Minibinder against a DUF3969 family protein from Hymenobacter: what each mutant teaches

The target is a DUF3969 family protein from Hymenobacter, and the sequence used may be one domain of it.

Target sequence: MSAPFRLVLDASSYKQLVLALSEDASATFLQQPSDLPHHQKELLLSRHQAEAILDALEDLLCIKGITNGEINAYGMWLEPLINLINEPLQD

The starting design is a 73-residue minibinder: SEKGRLRREKIIFYMRRIAERVPELRSLIEEYERRAAKASEDDEEELEEIFKEIHRRFVQKYEEVKRERQAAQ

In silico complex, binder last:
């Protein structure tokens, strides 16, 4: 089966994604990006894999990103990354 | 006022994720939603405490499941 979902991230966003999911053993598919011009990384994913990344990031936000009922600094660090991945999956 | 509304919308989004992950918390989340629908400004402190308790139980259950998976194999 081909990978129908192409995720293109700048190098800093890719590093954030890898750091955020560093303790998630199921995210090993993040370790093989392709390099693109202009400091960008390409990940070729199935839709299922992209949804799994989004689910893992949203779980992290719920677990570590909330203090006293409000989003904390960790959650604010995660939100732009979640938005970057969620936008192409829209619908 | 505006901040409170924005916070409540985010809280409801997180509550729906919690109910999906830990179904045993669904009844508490439904109670939160019922109270939030009727809430006046005087009820904000109570709603905040209910959410904090639901969130505390979610984190506890998540850690429990994580330990069980690590121990199983």

The starting binder lays two of its helices, helix 1 and helix 3, on the target. Helix 1 brings the positive charge: the binder's R7 pairs with the target's E70, K10 with E79, R17 with D55 and E58, and R21 with D59. Y14, also on helix 1, rests on the target's L61, C62 and I66. Helix 3 is greasier, with F51, H55, F58 and Y62 covering the target's C62, I63, I66 and G69. H55 also hydrogen-bonds to the backbone of C62, K52 sits against N68, and E48 lies near E70, a like charge. The target therefore offers an oily strip edged with acids.

All structures and binding effects here were computed by a structure prediction model that scores the interface; none was measured. "The template" means the best design so far, and each mutant is built on it.

The first mutant is R7K, on helix 1. Incorporating R7K is predicted not to alter affinity, so the template stays as it is. The binder's R7 contacts the target's E70 and forms a salt bridge with it; K7 keeps the salt bridge but loses the close packing. Probably the retained positive charge is what matters most here.

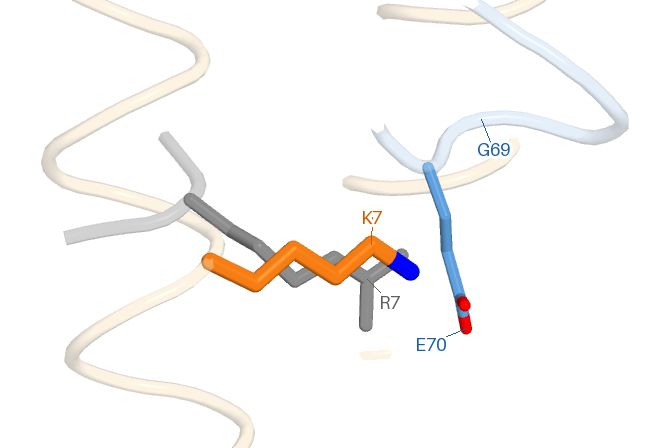
Close-up of R7K, with the old side chain in gray, the new one in orange and the target's G69 and E70 in blue. Each close-up shows one of several predicted models, with close polar atoms joined by dashes; only those that persist from model to model count as bonds in the text.

Next is H55T, on helix 3. According to the structural model, H55T leaves binding to the target essentially unaffected, and the template is kept. H55 hydrogen-bonds to the backbone of the target's C62 and covers I66. T55 is not placed with confidence, so the contacts don't explain why losing the larger side chain costs so little.

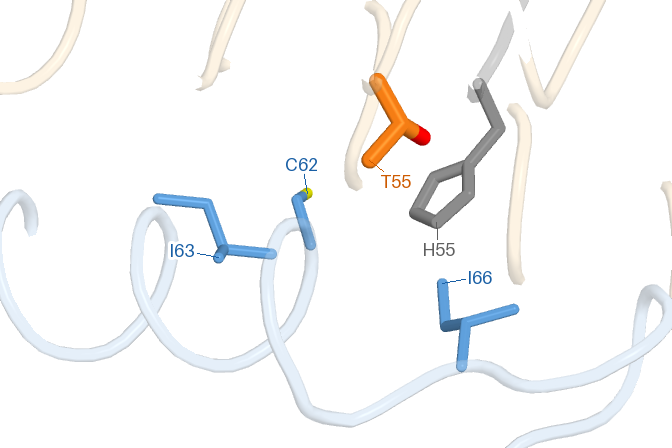
Close-up of H55T beside the target's C62, I63 and I66.

The K10E mutant reverses a charge on helix 1. When K10E is introduced into the template, predicted binding is left about the same, and the replacement isn't carried forward. K10 has a salt bridge with the target's E79, whereas E10 puts a like charge near it. That should hurt, but the binder's G4 gains a backbone-to-backbone hydrogen bond with I71 and K52 now touches G69, which may offset the loss.

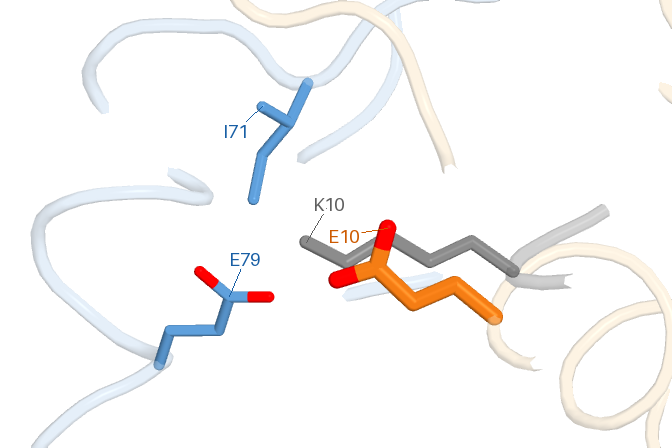
Close-up of K10E beside the target's I71 and E79.

R21W swaps a charged side chain for a large aromatic one, lower on helix 1. Following R21W, this binder is predicted to bind the target more weakly, so R21 stays. R21 lies against the target's D59 and forms a salt bridge with it. The model has no reliable position for W21, but tryptophan carries no charge to answer that acid, a likely reason for the drop.

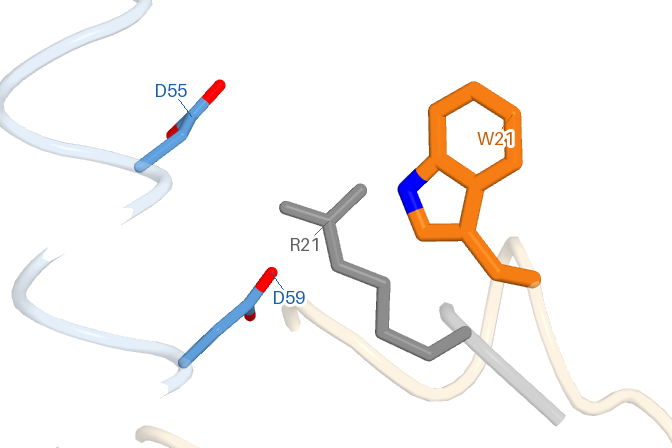
Close-up of R21W, laid onto the earlier design's pose, beside the target's D55 and D59.

V65A trims a side chain near the end of helix 3. If V65A is engineered into this binder, the target is predicted to find it a tighter partner, and A65 joins the template. Neither V65 nor A65 has a steady contact with the target, so any benefit is indirect. Elsewhere, the binder's I11 now reaches I66 and G69, Y14 reaches E58, and E48 is no longer close to E70; F51 loses G69 and K52 loses N68. The contacts don't show how position 65 causes this.

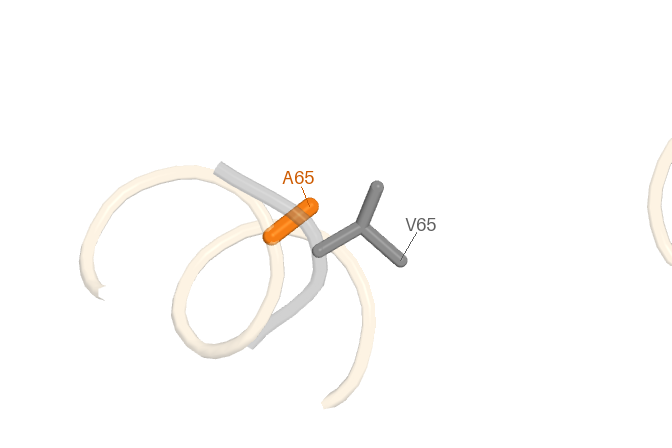
Close-up of V65A, with the old binder laid onto the new pose and no target residue close enough to be drawn.

F13Y adds a hydroxyl to an aromatic ring on helix 1. Incorporating F13Y is predicted to boost affinity, and Y13 is carried forward. F13 has no steady contact with the target, while Y13 just grazes E58 and N86. Both are polar, so the hydroxyl plausibly suits them better than a plain ring, though the contact is thin.

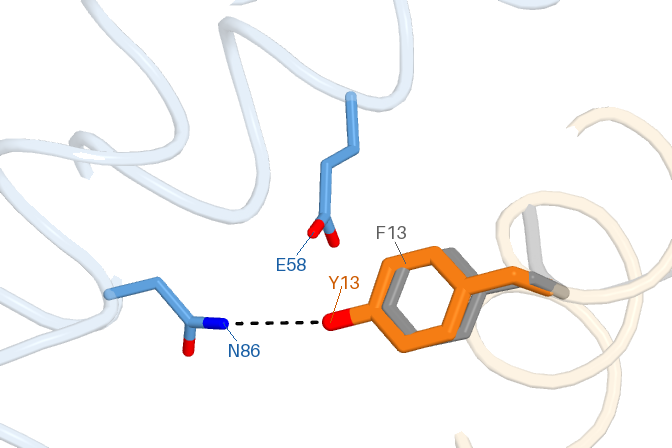
Close-up of F13Y beside the target's E58 and N86.

The next mutant, R21K/Y62V, changes helices 1 and 3 together. According to the structural model, R21K/Y62V decreases binding to the target, and neither replacement is kept. In the current template, R21 bridges both D55 and D59; K21 keeps the bridge to D59 and hydrogen-bonds to the backbone of D55. Y62 touches D59 and I63, but the smaller V62 holds only I63. Lost contact at 62 may contribute, but the pair can't be separated.

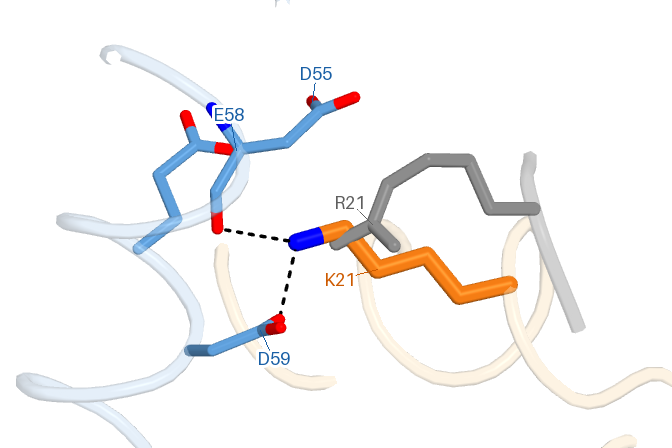
Close-up of R21K, from the R21K/Y62V mutant, beside the target's D55, E58 and D59.

Y13I returns to position 13 with a branched aliphatic side chain. When Y13I is introduced into the template, predicted binding is greatly weakened, and Y13 stays. I13 has no steady contact in place of Y13's light touch on E58 and N86. The whole pose shifts, and the binder's I11 loses I66 and G69. Isoleucine lacks both the ring and the hydroxyl, which may be why it fails here, but so large a drop probably reflects the shift as well.

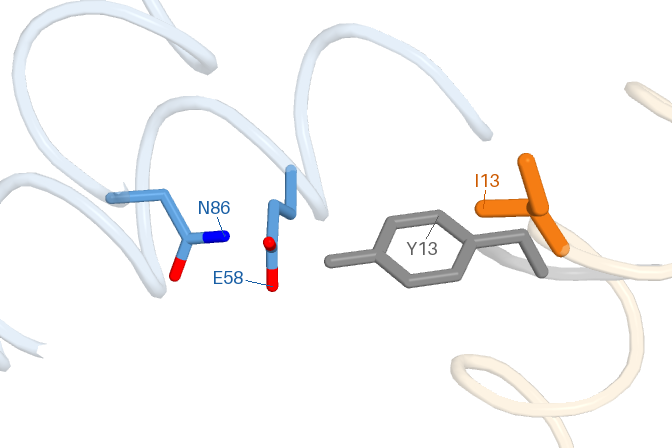
Close-up of Y13I beside the target's E58 and N86.

R17E reverses a charge in the middle of helix 1. Following R17E, this binder is predicted to bind the target far more weakly, and the template is unchanged. R17 forms salt bridges with the target's D55 and E58 and lies along E58. E17 has no dependable placement, but a negative side chain facing two acids would be expected to repel them.

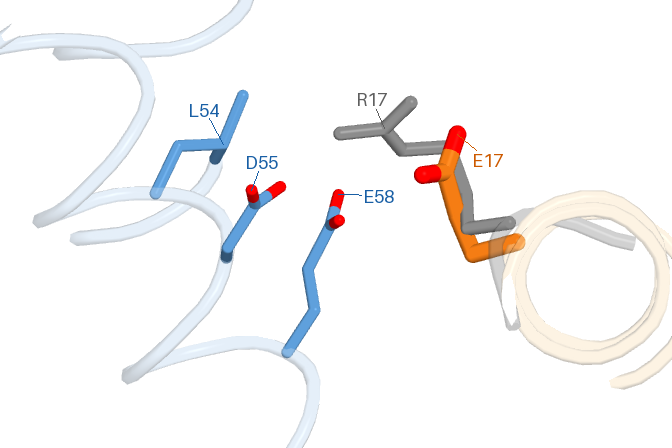
Close-up of R17E beside the target's L54, D55 and E58.

I11K puts a charge on a greasy helix 1 position. If I11K is engineered into this binder, the target is predicted to find it a looser partner, so I11 remains. I11 nestles against the target's I66 and G69; K11 only grazes G69. The likely reason is that a charged lysine makes a poor substitute for an oily side chain beside I66.

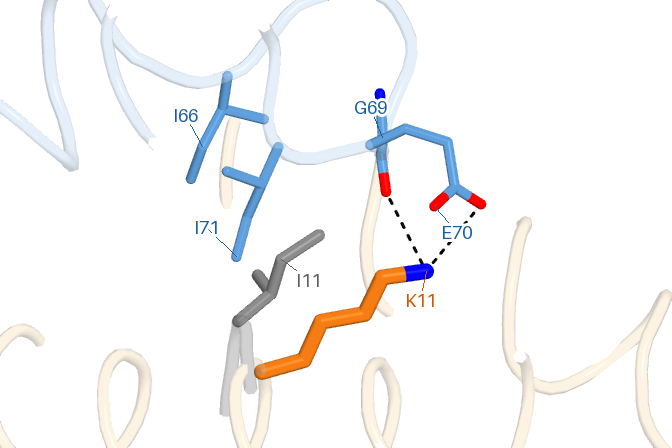
Close-up of I11K beside the target's I66, G69, E70 and I71.

Y13G removes the side chain at position 13 altogether. Incorporating Y13G is predicted to reduce affinity, and Y13 is retained. G13 has nothing with which to touch E58 or N86. The pose shifts again: the binder's I11 loses I66 and G69, and R7 loses its salt bridge with E70. Glycine also tends to loosen a helix, which may add to the loss.

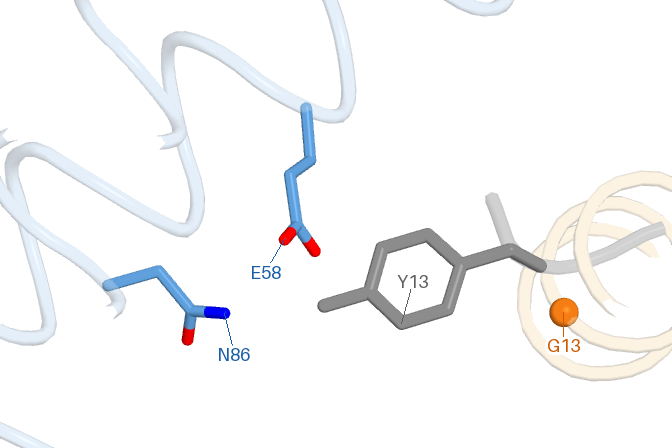
Close-up of Y13G beside the target's E58 and N86.

E48S takes a negative charge off helix 3. According to the structural model, E48S leaves binding to the target about the same, and the template keeps E48. E48 rests against the target's N68, while the shorter S48 has no steady contact. That contact seems to contribute little.

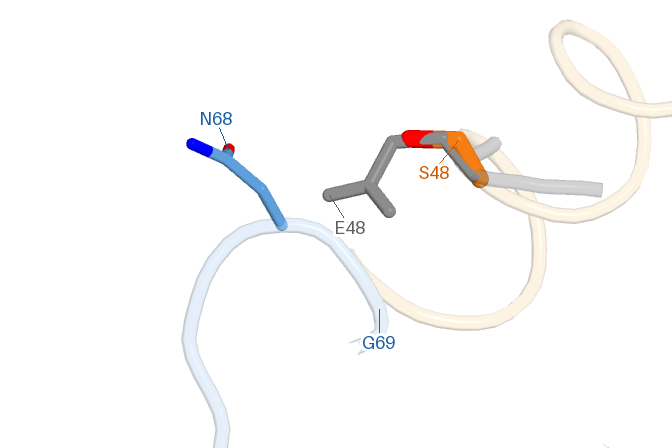
Close-up of E48S beside the target's N68 and G69.

R7N/R21K changes two arginines on helix 1. When R7N/R21K is introduced into the template, predicted binding is left essentially unchanged, and neither replacement is adopted. N7 gives up the salt bridge with E70 and only brushes I71, but K21 keeps both salt bridges, to D55 and D59. The pose shifts, and the binder's I11 and K52 pick up I71 and N68. Keeping the charge at 21 may help the pair hold level.

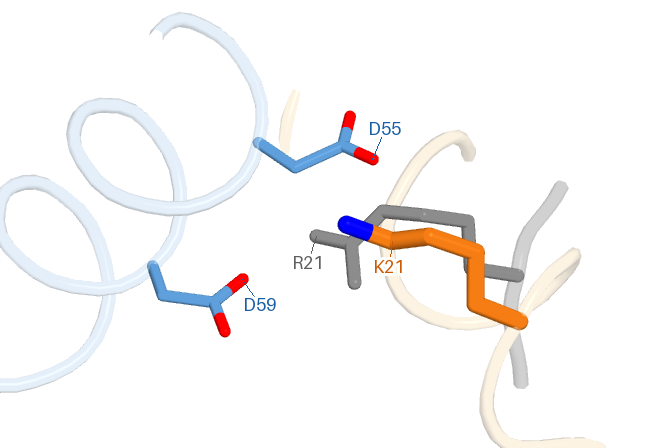
Close-up of R21K, from the R7N/R21K mutant, beside the target's D55 and D59.

I11L makes a subtle change, one greasy side chain for another of equal size. Following I11L, this binder is predicted to bind the target more weakly, and I11 stays. L11 touches the same I66 and G69 as I11, and the binder's R21 even gains a salt bridge with E58. The contacts don't explain the loss; the different branching may simply fit less well.

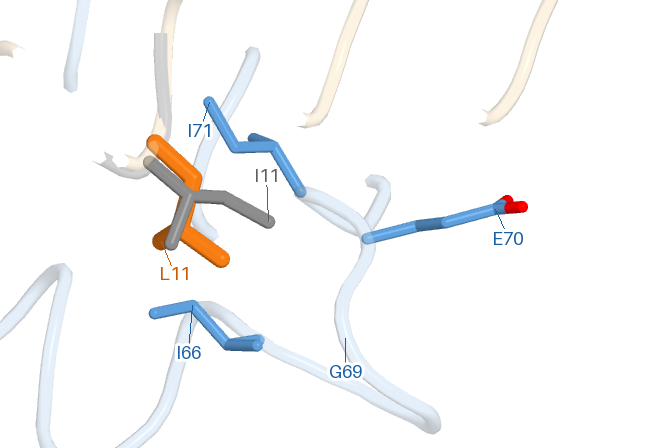
Close-up of I11L beside the target's I66, G69, E70 and I71.

I11V/R17A shortens two helix 1 side chains at once. If I11V/R17A is engineered into this binder, the target is predicted to find it a far looser partner, and the template stands. Neither V11 nor A17 is placed with confidence. A17 can't form R17's salt bridges with D55 and E58, a probable part of the damage, though the pair doesn't show how much belongs to each replacement.

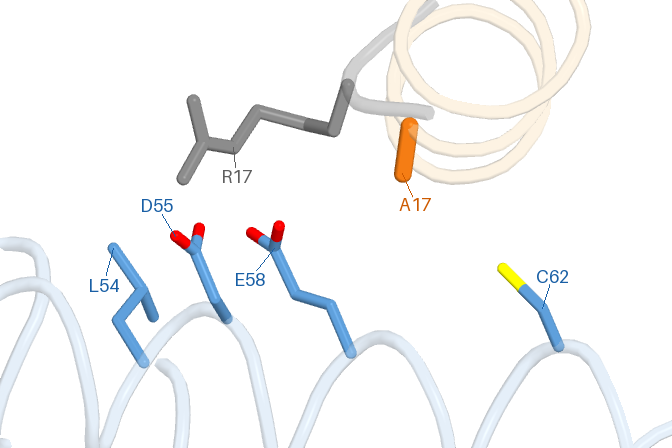
Close-up of R17A, from the I11V/R17A mutant, beside the target's L54, D55, E58 and C62.

K10R/I18V makes two conservative changes on helix 1. Incorporating K10R/I18V is predicted to boost affinity by a large margin, and both replacements enter the template. R10 keeps the salt bridge with E79 but loses K10's contact with I71. V18 touches D59 as well as the C62 that I18 already covered. Elsewhere, the binder's M15 gains C62 and I11 trades G69 for I71. The smaller V18 may let the helix settle closer, but the pair doesn't reveal which replacement matters more.

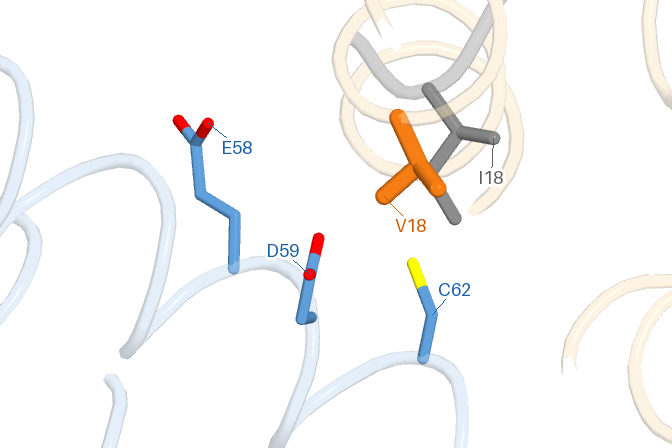
Close-up of I18V, from the K10R/I18V mutant, beside the target's E58, D59 and C62.

This last mutant is the best design overall, predicted to bind far better than the start, with a confidently modelled interface. It carries K10R, F13Y, I18V and V65A.

Final design: SEKGRLRRERIIYYMRRVAERVPELRSLIEEYERRAAKASEDDEEELEEIFKEIHRRFVQKYEEAKRERQAAQ

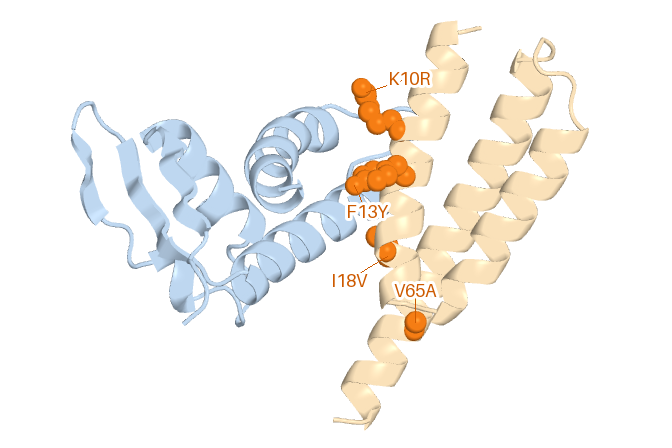
The whole final complex, with the target in pale blue, the binder in pale orange and the side chains that differ from the start as orange spheres.

So what does this target want? The predictions favor a helix 1 that sets positive charge against its acids. Position 17 is the clearest case: keep arginine there, facing D55 and E58, since glutamate is far worse and alanine is far worse in a pair. Position 21 also favors arginine, facing D55 and D59. Tryptophan weakens it, while lysine appears only in pairs, one weaker and one level. Position 7 is more forgiving: lysine holds level, as does asparagine alongside R21K. At position 10, arginine belongs to the best pair, yet glutamate alone costs nothing, so the salt bridge with E79 is not clearly essential.

Between the charges, position 11 wants isoleucine against I66 and I71: lysine and leucine are both weaker, and valine fails in a pair. Position 13 favors tyrosine over phenylalanine, isoleucine and glycine, even though its own contacts are slight. Valine at 18 is promising but tested only alongside K10R. On helix 3, F51, F58 and V59 give the final design greasy cover over G69 and I63 but were never varied, so their worth is inferred from contacts alone. Positions 48 and 55 tolerate small polar side chains, and alanine suits position 65 for reasons the contacts don't show. Above all, avoid negative charge at position 17, and avoid trading away the isoleucine at 11 or the tyrosine at 13.